# Engineering a Minibinder Against AfsQ1

The target was the transcriptional regulatory protein AfsQ1 from Chloroflexota, or possibly one domain of it, and the binder was a helical protein of 90 residues.

Target sequence: MILAKRRIFVIEDDMPARAVMQAFLEQAGATVGFDRWGRDTTERLRTFAPVDVLLLDLMLPNGVTGFEIFAEIRAAPEFSNLPIIAVSAMDRDLALPLTRSQGFAGFIPKPIQMRSFARQVAKILSGGQVWGDYD

Starting binder sequence: MERERKERELRERLRRGPDLESIIELAQFITALLDEDEPEAYENAELVYDLGGVRALERIMDLFASISEVAEWARDLKDRVEEYRAKRAQ

Predicted starting complex, target first:
Amino acid sequence: MILAKRRIFVIEDDMPARAVMQAFLEQAGATVGFDRWGRDTTERLRTFAPVDVLLLDLMLPNGVTGFEIFAEIRAAPEFSNLPIIAVSAMDRDLALPLTRSQGFAGFIPKPIQMRSFARQVAKILSGGQVWGDYD
Amino acid sequence: MERERKERELRERLRRGPDLESIIELAQFITALLDEDEPEAYENAELVYDLGGVRALERIMDLFASISEVAEWARDLKDRVEEYRAKRAQ
């Protein structure tokens, strides 16, 4: 299983997206934690730790953006090197320069391609590049 | 014509086996049928009910209880079908 022993945290408010992510990441061997709101994220990450990667939606409810959450997490010393992958419906041409310049580890567009999603995450974790490619 | 297509596609997805991929495809289709912006959402809820979709969602809740987001998604869809049918009856 290509994500065996990986611990993956997901910040996603959309129930269908969370269900798809859980199903295919866990089928690939990962242990998955979730947060819906982007509040208390650092504390929830500490409770879930160790964390191999964070999957972060750029467009969260109530005016919260994934860029704000990214900055908050990077402010915590224990997570300064945590890979953070953007998983978002944000327009690719807008999202790519923003996510690359801020140091995201990759960008996976929504809707998630069910049969390739776990491979995309595994590729990023192994040092590969995924920046809005559709399988 | 469009209703006939929805009915055919829903029947096909309801006939698929209980594997995870088939369950997700069924749930995605029902989610789209019940979208708040879907103009025929209430009619679609009756179609889902009439074809045994609520019973299928209940089975998904039981079979995939260990995949909590899938089970919660199925519960939400079942509750939405029932809500739309209750509102339509008013």
């Amino acid at each position: 299983m290509i994500l065996a022993k990986r611990r993956i945290f997901v910040i996603e408010d959309d129930m269908p997206a969370r269900a798809v992510m859980q199903a295919f990441l866990e089928q690939a061997g990962a242990t998955v934690g979730f947060d819906r709101w982007g509040r208390d994220t650092t504390e929830r990450l500490r409770t879930f730790a160790p964390v191999d990667v964070l999957l972060l939606d750029l467009m969260l409810p109530n005016g919260v953006t994934g860029f704000e959450i990214f900055a908050e997490i990077r402010a915590a010393p224990e997570f300064s090197n945590l890979p953070i992958i953007a998983v978002s419906a944000m327009d690719r041409d807008l999202a790519l320069p923003l996510t690359r310049s801020q140091g995201f580890a990759g960008f996976i567009p929504k809707p998630i391609q069910m049969r390739s999603f776990a491979r995309q995450v595994a590729k990023i974790l192994s040092g590969g590049q995924v920046w809005g490619d559709y399988d | 014509m469009e209703r006939e297509r929805k009915e055919r596609e829903l029947r096909e997805r309801l006939r698929r086996g209980p594997d995870l991929e088939s369950i997700i495809e069924l749930a995605q289709f029902i989610t789209a049928l019940l979208d708040e912006d879907e103009p025929e959402a209430y009619e679609n809820a009756e179609l889902v009910y009439d074809l045994g979709g609520v019973r299928a969602l209940e089975r998904i809740m039981d079979l995939f209880a260990s995949i909590s987001e899938v089970a919660e998604w199925a519960r939400d869809l079942k509750d939405r079908v029932e809500e739309y049918r209750a509102k339509r009856a008013q």

The site centered on a target helix bearing Met15, Pro16, Arg18, Ala19, Val20, Gln22, Ala23 and Phe24, joined by Phe34 from a strand and Met114 from a loop. The binder met this largely nonpolar surface with helix 2, helix 5 and the loop before helix 5. All structures here were modeled, and every effect on binding is a prediction drawn from them, not a measurement.

## 1. Trp73→Phe

Trp73, in binder helix 5, lay against target Met15, Pro16, Ala19 and Val20. Carrying Trp73→Phe, the binder was predicted to interact far more weakly than the starting design. The mutant could not be placed reliably, perhaps because the smaller ring covered too little of this nonpolar patch.

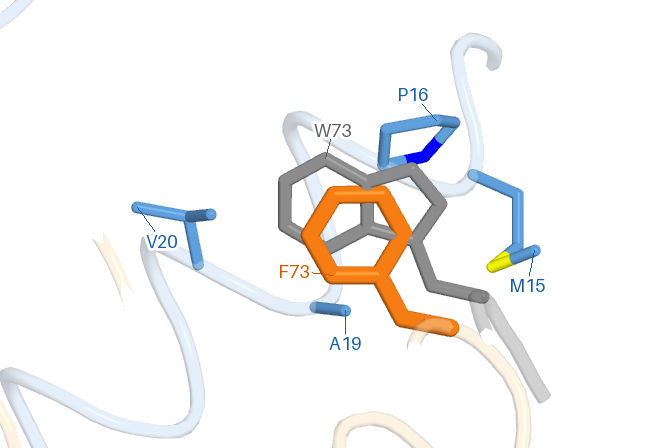
Trp73→Phe, with the old side chain in gray, the new one in orange, and target Met15, Pro16, Ala19 and Val20 in blue. These views use one predicted model apiece and draw its polar contacts as dashes; the description keeps to bonds found in a majority of the models.

## 2. Glu25→Lys

Glu25, in binder helix 2, only grazed target Met114. The Glu25→Lys change severely hurt predicted binding. No dependable bound arrangement emerged, and one possible cause was repulsion between the lysine and nearby target Arg115.

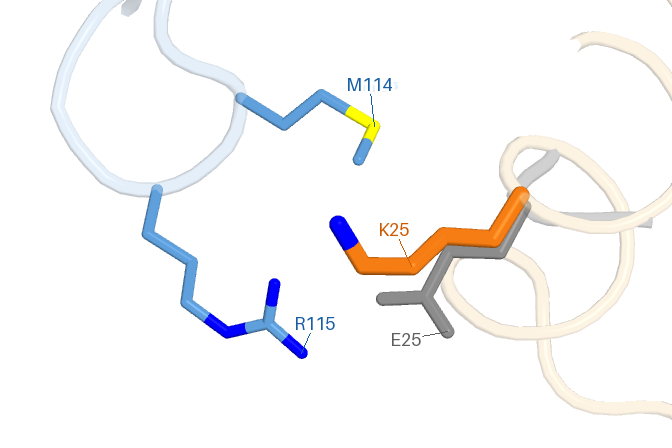
Glu25→Lys, overlaid on the earlier pose, with target Met114 and Arg115.

## 3. Val70→Trp

Val70, in binder helix 5, rested on target Ala19. For the Val70→Trp mutant, modeled binding was far worse. Its position on the target was uncertain, suggesting that an indole was too bulky to fit between the helices.

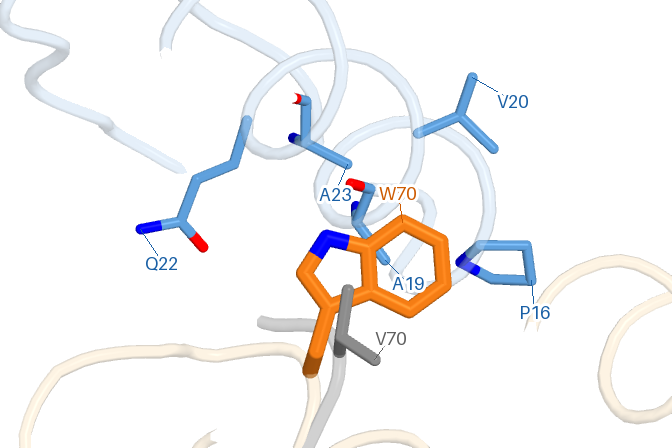
Val70→Trp, overlaid on the earlier pose, with target Pro16, Ala19, Val20, Gln22 and Ala23.

## 4. Ile24→Ala

Ile24, in binder helix 2, nestled among target Val20, Phe24 and Met114. Ile24→Ala worsened binding in the predictions. The complex was poorly defined, probably because a methyl group could not fill the hydrophobic space that isoleucine had occupied.

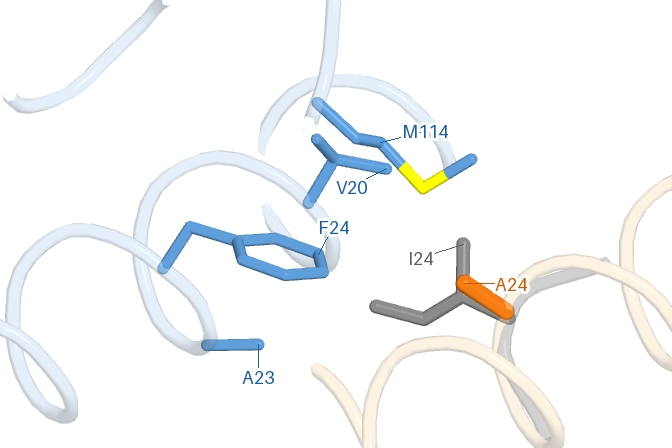
Ile24→Ala, with target Val20, Ala23, Phe24 and Met114.

## 5. Leu20→His/Glu69→Asp

Binder Leu20, in helix 2, touched target Ala23. Binder Glu69, in helix 5, contacted target Arg18, Ala19, Gln22 and Phe34, with a salt bridge to Arg18 and a backbone hydrogen bond to Gln22. Carrying both substitutions, the binder formed a far weaker predicted interaction. It found no clear placement. The shorter aspartate may have strained the salt bridge, or histidine may have suited the nonpolar surface poorly.

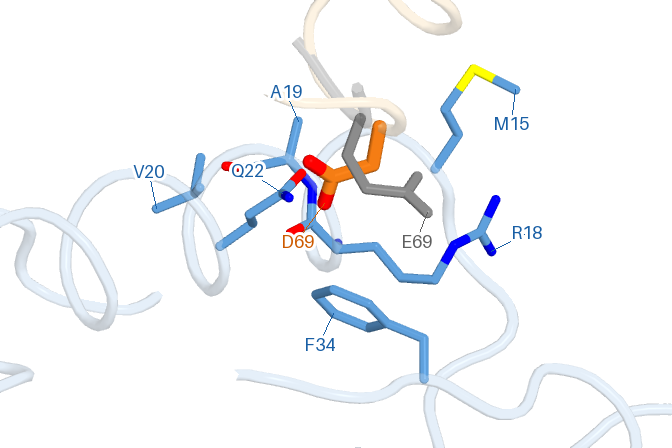
Glu69→Asp, overlaid on the earlier pose, with target Arg18, Ala19, Gln22 and Phe34.

## 6. Glu38→Asp

Glu38, in a binder loop, made no lasting contact with the target. The Glu38→Asp change was about neutral for predicted binding. Aspartate kept the charge and also stayed clear of the interface. The starting design remained the best design so far.

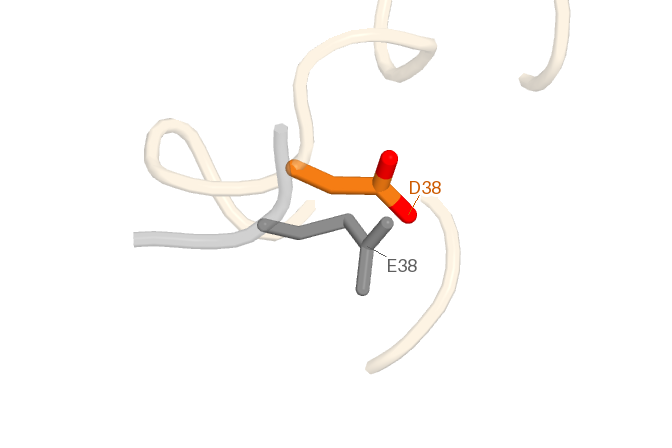
Glu38→Asp, with no target residue close enough to draw.

## 7. Glu36→Pro

Glu36 was another binder loop residue without steady target contact. For the Glu36→Pro mutant, computed binding was far better. Proline did not engage the target either, but binder Glu21 gained a salt bridge to target Arg115, and binder Ile67 reached target Ala23. Because proline restricts the backbone, it may have steadied the loop and helped position the helices. The substitution was carried forward.

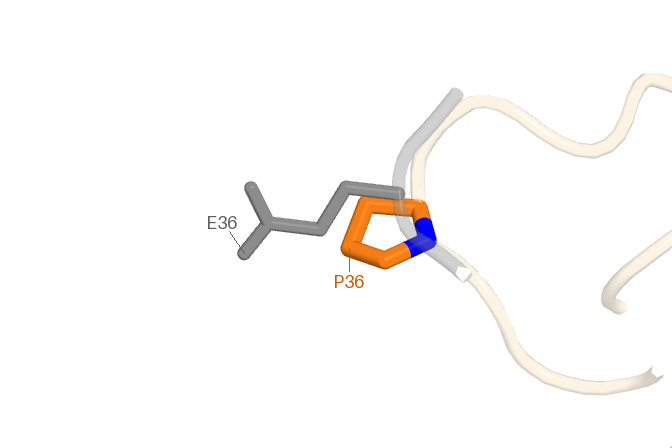
Glu36→Pro, with no target residue in drawing range.

## 8. Leu20→Val

Binder Leu20 still leaned on target Ala23. Leu20→Val lowered predicted affinity relative to the best design so far. The valine touched target Phe24 instead, and its shorter, β-branched side chain probably fitted this helical position less well.

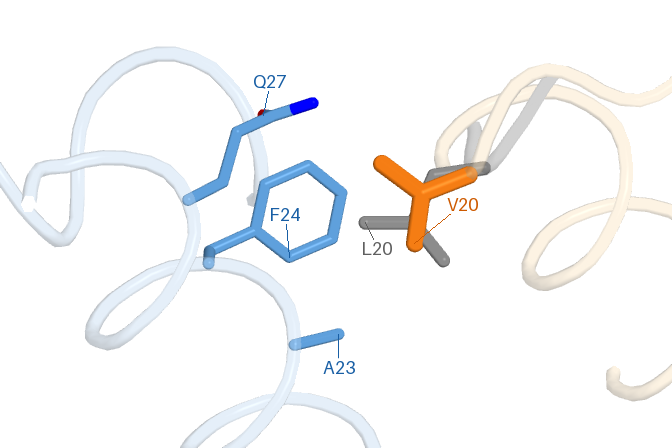
Leu20→Val, with target Ala23, Phe24 and Gln27.

## 9. Glu25→Asp/Asp76→Ser

Binder Glu25 now lay against target Met114, and Asp76, in binder helix 5, against target Met15. Carrying Glu25→Asp/Asp76→Ser, the binder formed a weaker modeled interaction than the best design so far. Asp25 lost hold of Met114 and Ser76 only brushed Met15, although binder Glu21 gained contact with target Phe24. Shortening the side chains likely cost useful packing, but their effects could not be separated.

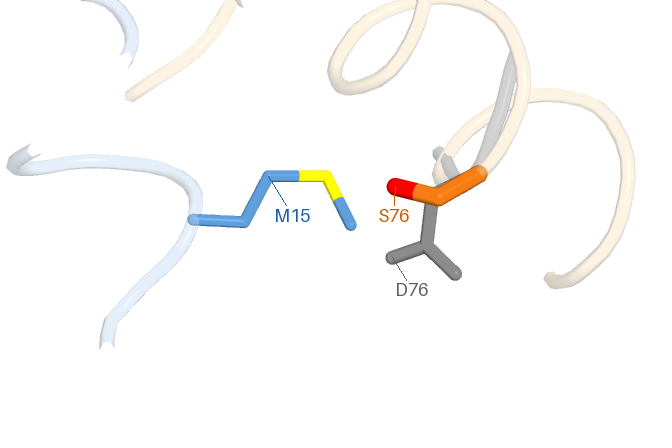
Asp76→Ser, with target Met15.

## 10. Gln28→Phe

Gln28, in binder helix 2, made glancing contact with target Val20 and Met114. The Gln28→Phe change hurt predicted binding. The ring did settle against target Pro16 and Val20, so the contacts alone did not explain the loss.

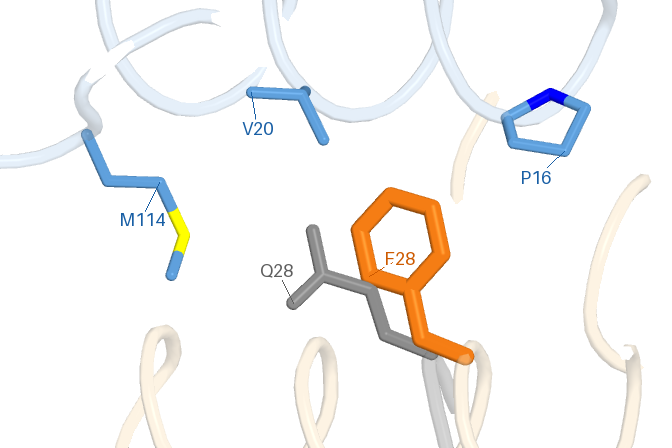
Gln28→Phe, with target Pro16, Val20 and Met114.

## 11. Leu20→Phe/Trp73→Tyr

Binder Leu20 touched target Ala23, while binder Trp73 covered target Met15, Pro16 and Ala19. For the double mutant, the interface was predicted to bind far worse. Tyr73 kept the same partners, and Phe20 added target Phe24 and Gln27. However, binder Ile24 parted from target Phe24, and binder Ile67 from target Ala23. Phe20 may have crowded its neighbors, or tyrosine may have replaced the indole poorly.

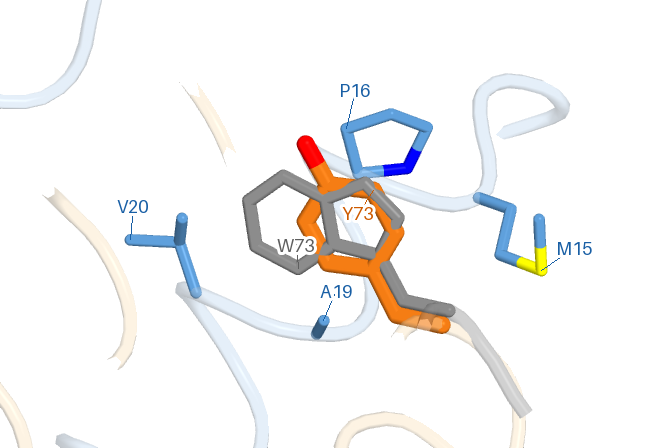
Trp73→Tyr, with target Met15, Pro16, Ala19 and Val20.

## 12. Ile67→Leu

Ile67, in the binder loop before helix 5, contacted target Gln22 and Ala23. Ile67→Leu improved binding in the model. Leucine lay along target Gln22 and Glu26, and Gln22 gained a hydrogen bond with binder Ser68 and a backbone hydrogen bond with binder Val70. Moving the side-chain branch outward may have let the start of helix 5 sit closer. Leu67 was retained alongside Pro36.

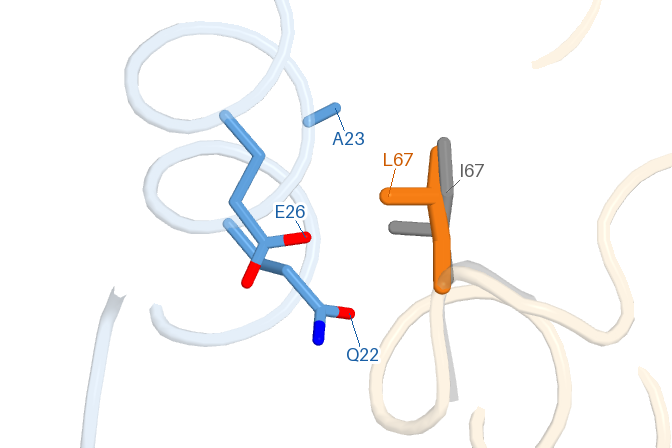
Ile67→Leu, with target Gln22, Ala23 and Glu26.

## 13. Glu72→Phe

Glu72, in binder helix 5, touched target Met15 and formed a salt bridge with target Arg36. Carrying Glu72→Phe, the binder roughly matched the best design so far in predicted affinity. Phenylalanine lost the bridge and scarcely reached Met15, suggesting that these contacts contributed little. Glu72 was kept.

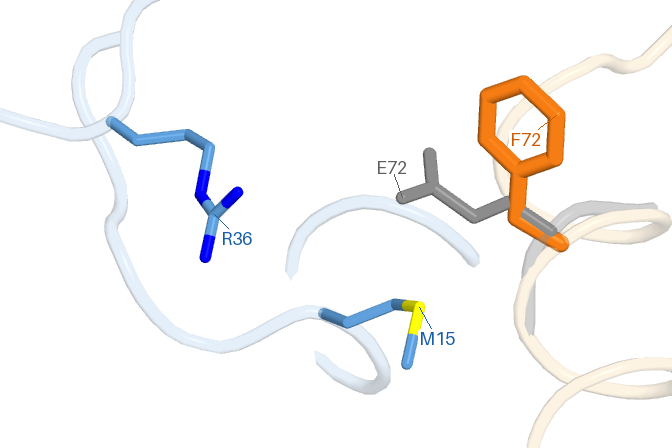
Glu72→Phe, with target Met15 and Arg36.

## 14. Glu38→Asp

Binder Glu38 still lacked a steady target partner with Pro36 and Leu67 in place. The Glu38→Asp change was again about neutral for computed binding. Aspartate formed no lasting contact either and was not adopted.

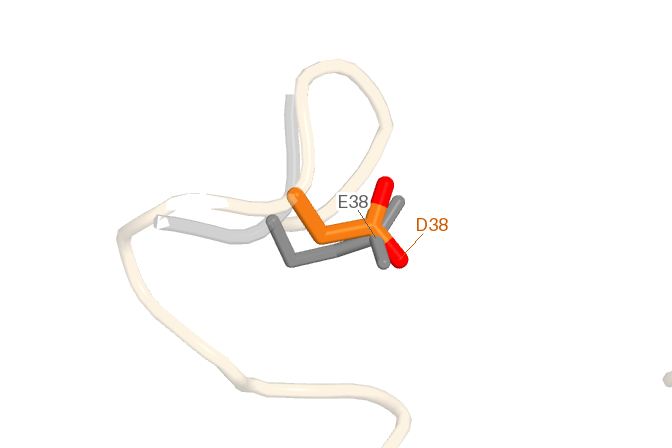
Glu38→Asp, with no target residue near enough to show.

## 15. Val70→Phe

Binder Val70 sat on target Ala19 and shared a backbone hydrogen bond with target Gln22. For the Val70→Phe mutant, predicted binding was far worse. Both interactions survived, and binder Leu67 gained target Ala23, so the contacts offered no explanation. As with tryptophan here, crowding was a plausible cause.

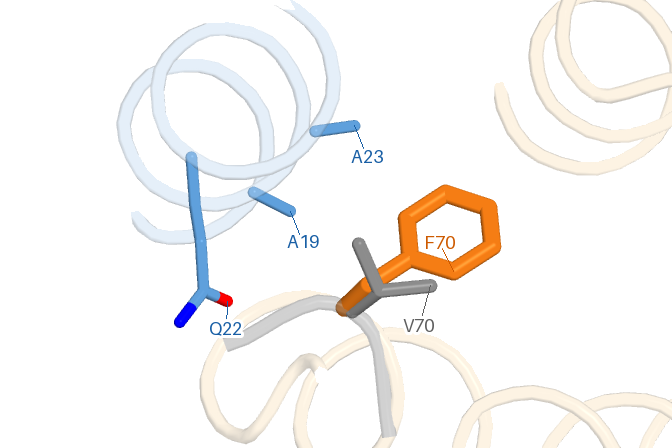
Val70→Phe, with target Ala19, Gln22 and Ala23.

## 16. Arg5→Glu/Leu63→Glu

Neither Arg5, in binder helix 1, nor Leu63, in helix 4, consistently touched the target. Arg5→Glu/Leu63→Glu improved predicted binding over the best design so far. Neither glutamate made steady contact, which left the gain unexplained. A more negative overall charge or a subtle shift in the fold might have contributed. The pair was carried forward together.

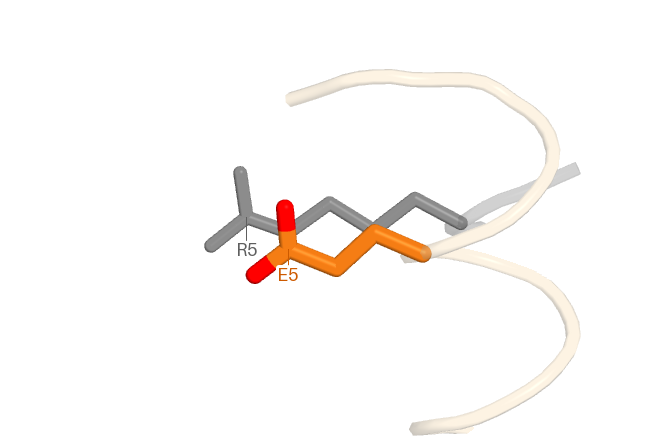
Arg5→Glu, with no target residue close enough to draw.

## 17. Glu69→Asp/Trp73→Val

Binder Glu69 retained its salt bridge to target Arg18, its backbone hydrogen bond to Gln22 and its contacts with Ala19 and Phe34. Binder Trp73 spanned target Met15, Pro16, Ala19 and Val20. Carrying Glu69→Asp/Trp73→Val, the binder was predicted to interact far more weakly than the best design so far. No reliable complex emerged. Shrinking two central side chains probably loosened helix 5 from the target, though the share of each was unknown.

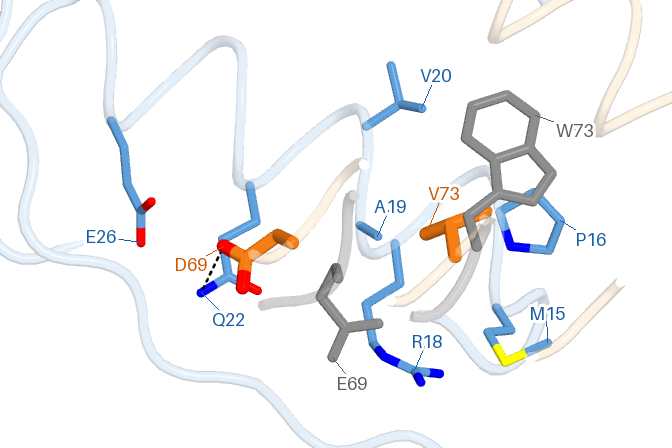
Glu69→Asp/Trp73→Val, with target Met15, Pro16, Arg18, Ala19, Val20 and Gln22.

## The final design and what the target favors

The best design overall was mutant 16, which carried Arg5→Glu/Glu36→Pro/Leu63→Glu/Ile67→Leu and was predicted to bind far better than the starting design.

Final binder sequence: MEREEKERELRERLRRGPDLESIIELAQFITALLDPDEPEAYENAELVYDLGGVRALERIMDEFASLSEVAEWARDLKDRVEEYRAKRAQ

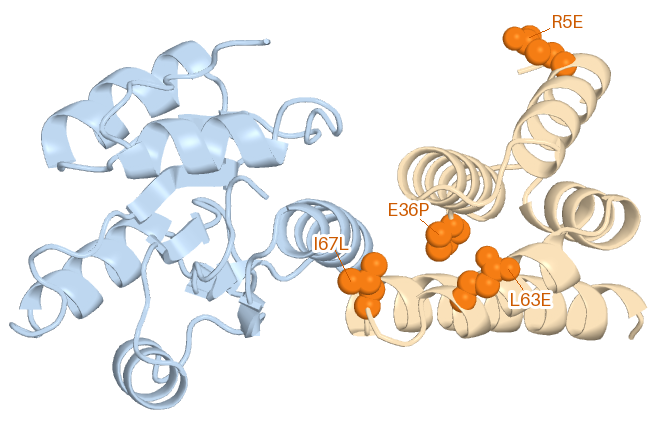
The final complex, with the target in pale blue, the binder in pale orange, and side chains that differ from the start as orange spheres.

The predictions favored a binder that gripped the target helix with closely fitted nonpolar side chains, flanked by salt bridges. On binder helix 5, this meant a broad tryptophan at 73 over target Met15, Pro16, Ala19 and Val20, and a compact valine at 70 against Ala19. Binder Glu69 reached target Arg18, although it was only ever changed together with another residue. In the preceding loop, leucine at 67 was preferred to isoleucine and came with added hydrogen bonds to target Gln22.

On binder helix 2, the models favored aliphatic Leu20 and Ile24 against the patch around target Phe24, with Glu25 beside target Met114 and Glu21 paired with target Arg115. Away from the interface, they favored proline at binder position 36 and the glutamate pair at 5 and 63.

The predictions argued against aromatic rings at binder positions 28 and 70, smaller side chains at 20, 24 and 73, and lysine at 25. Extra hydrophobic contact was not enough to improve predicted binding when the shape of the side chain seemed ill suited to the site.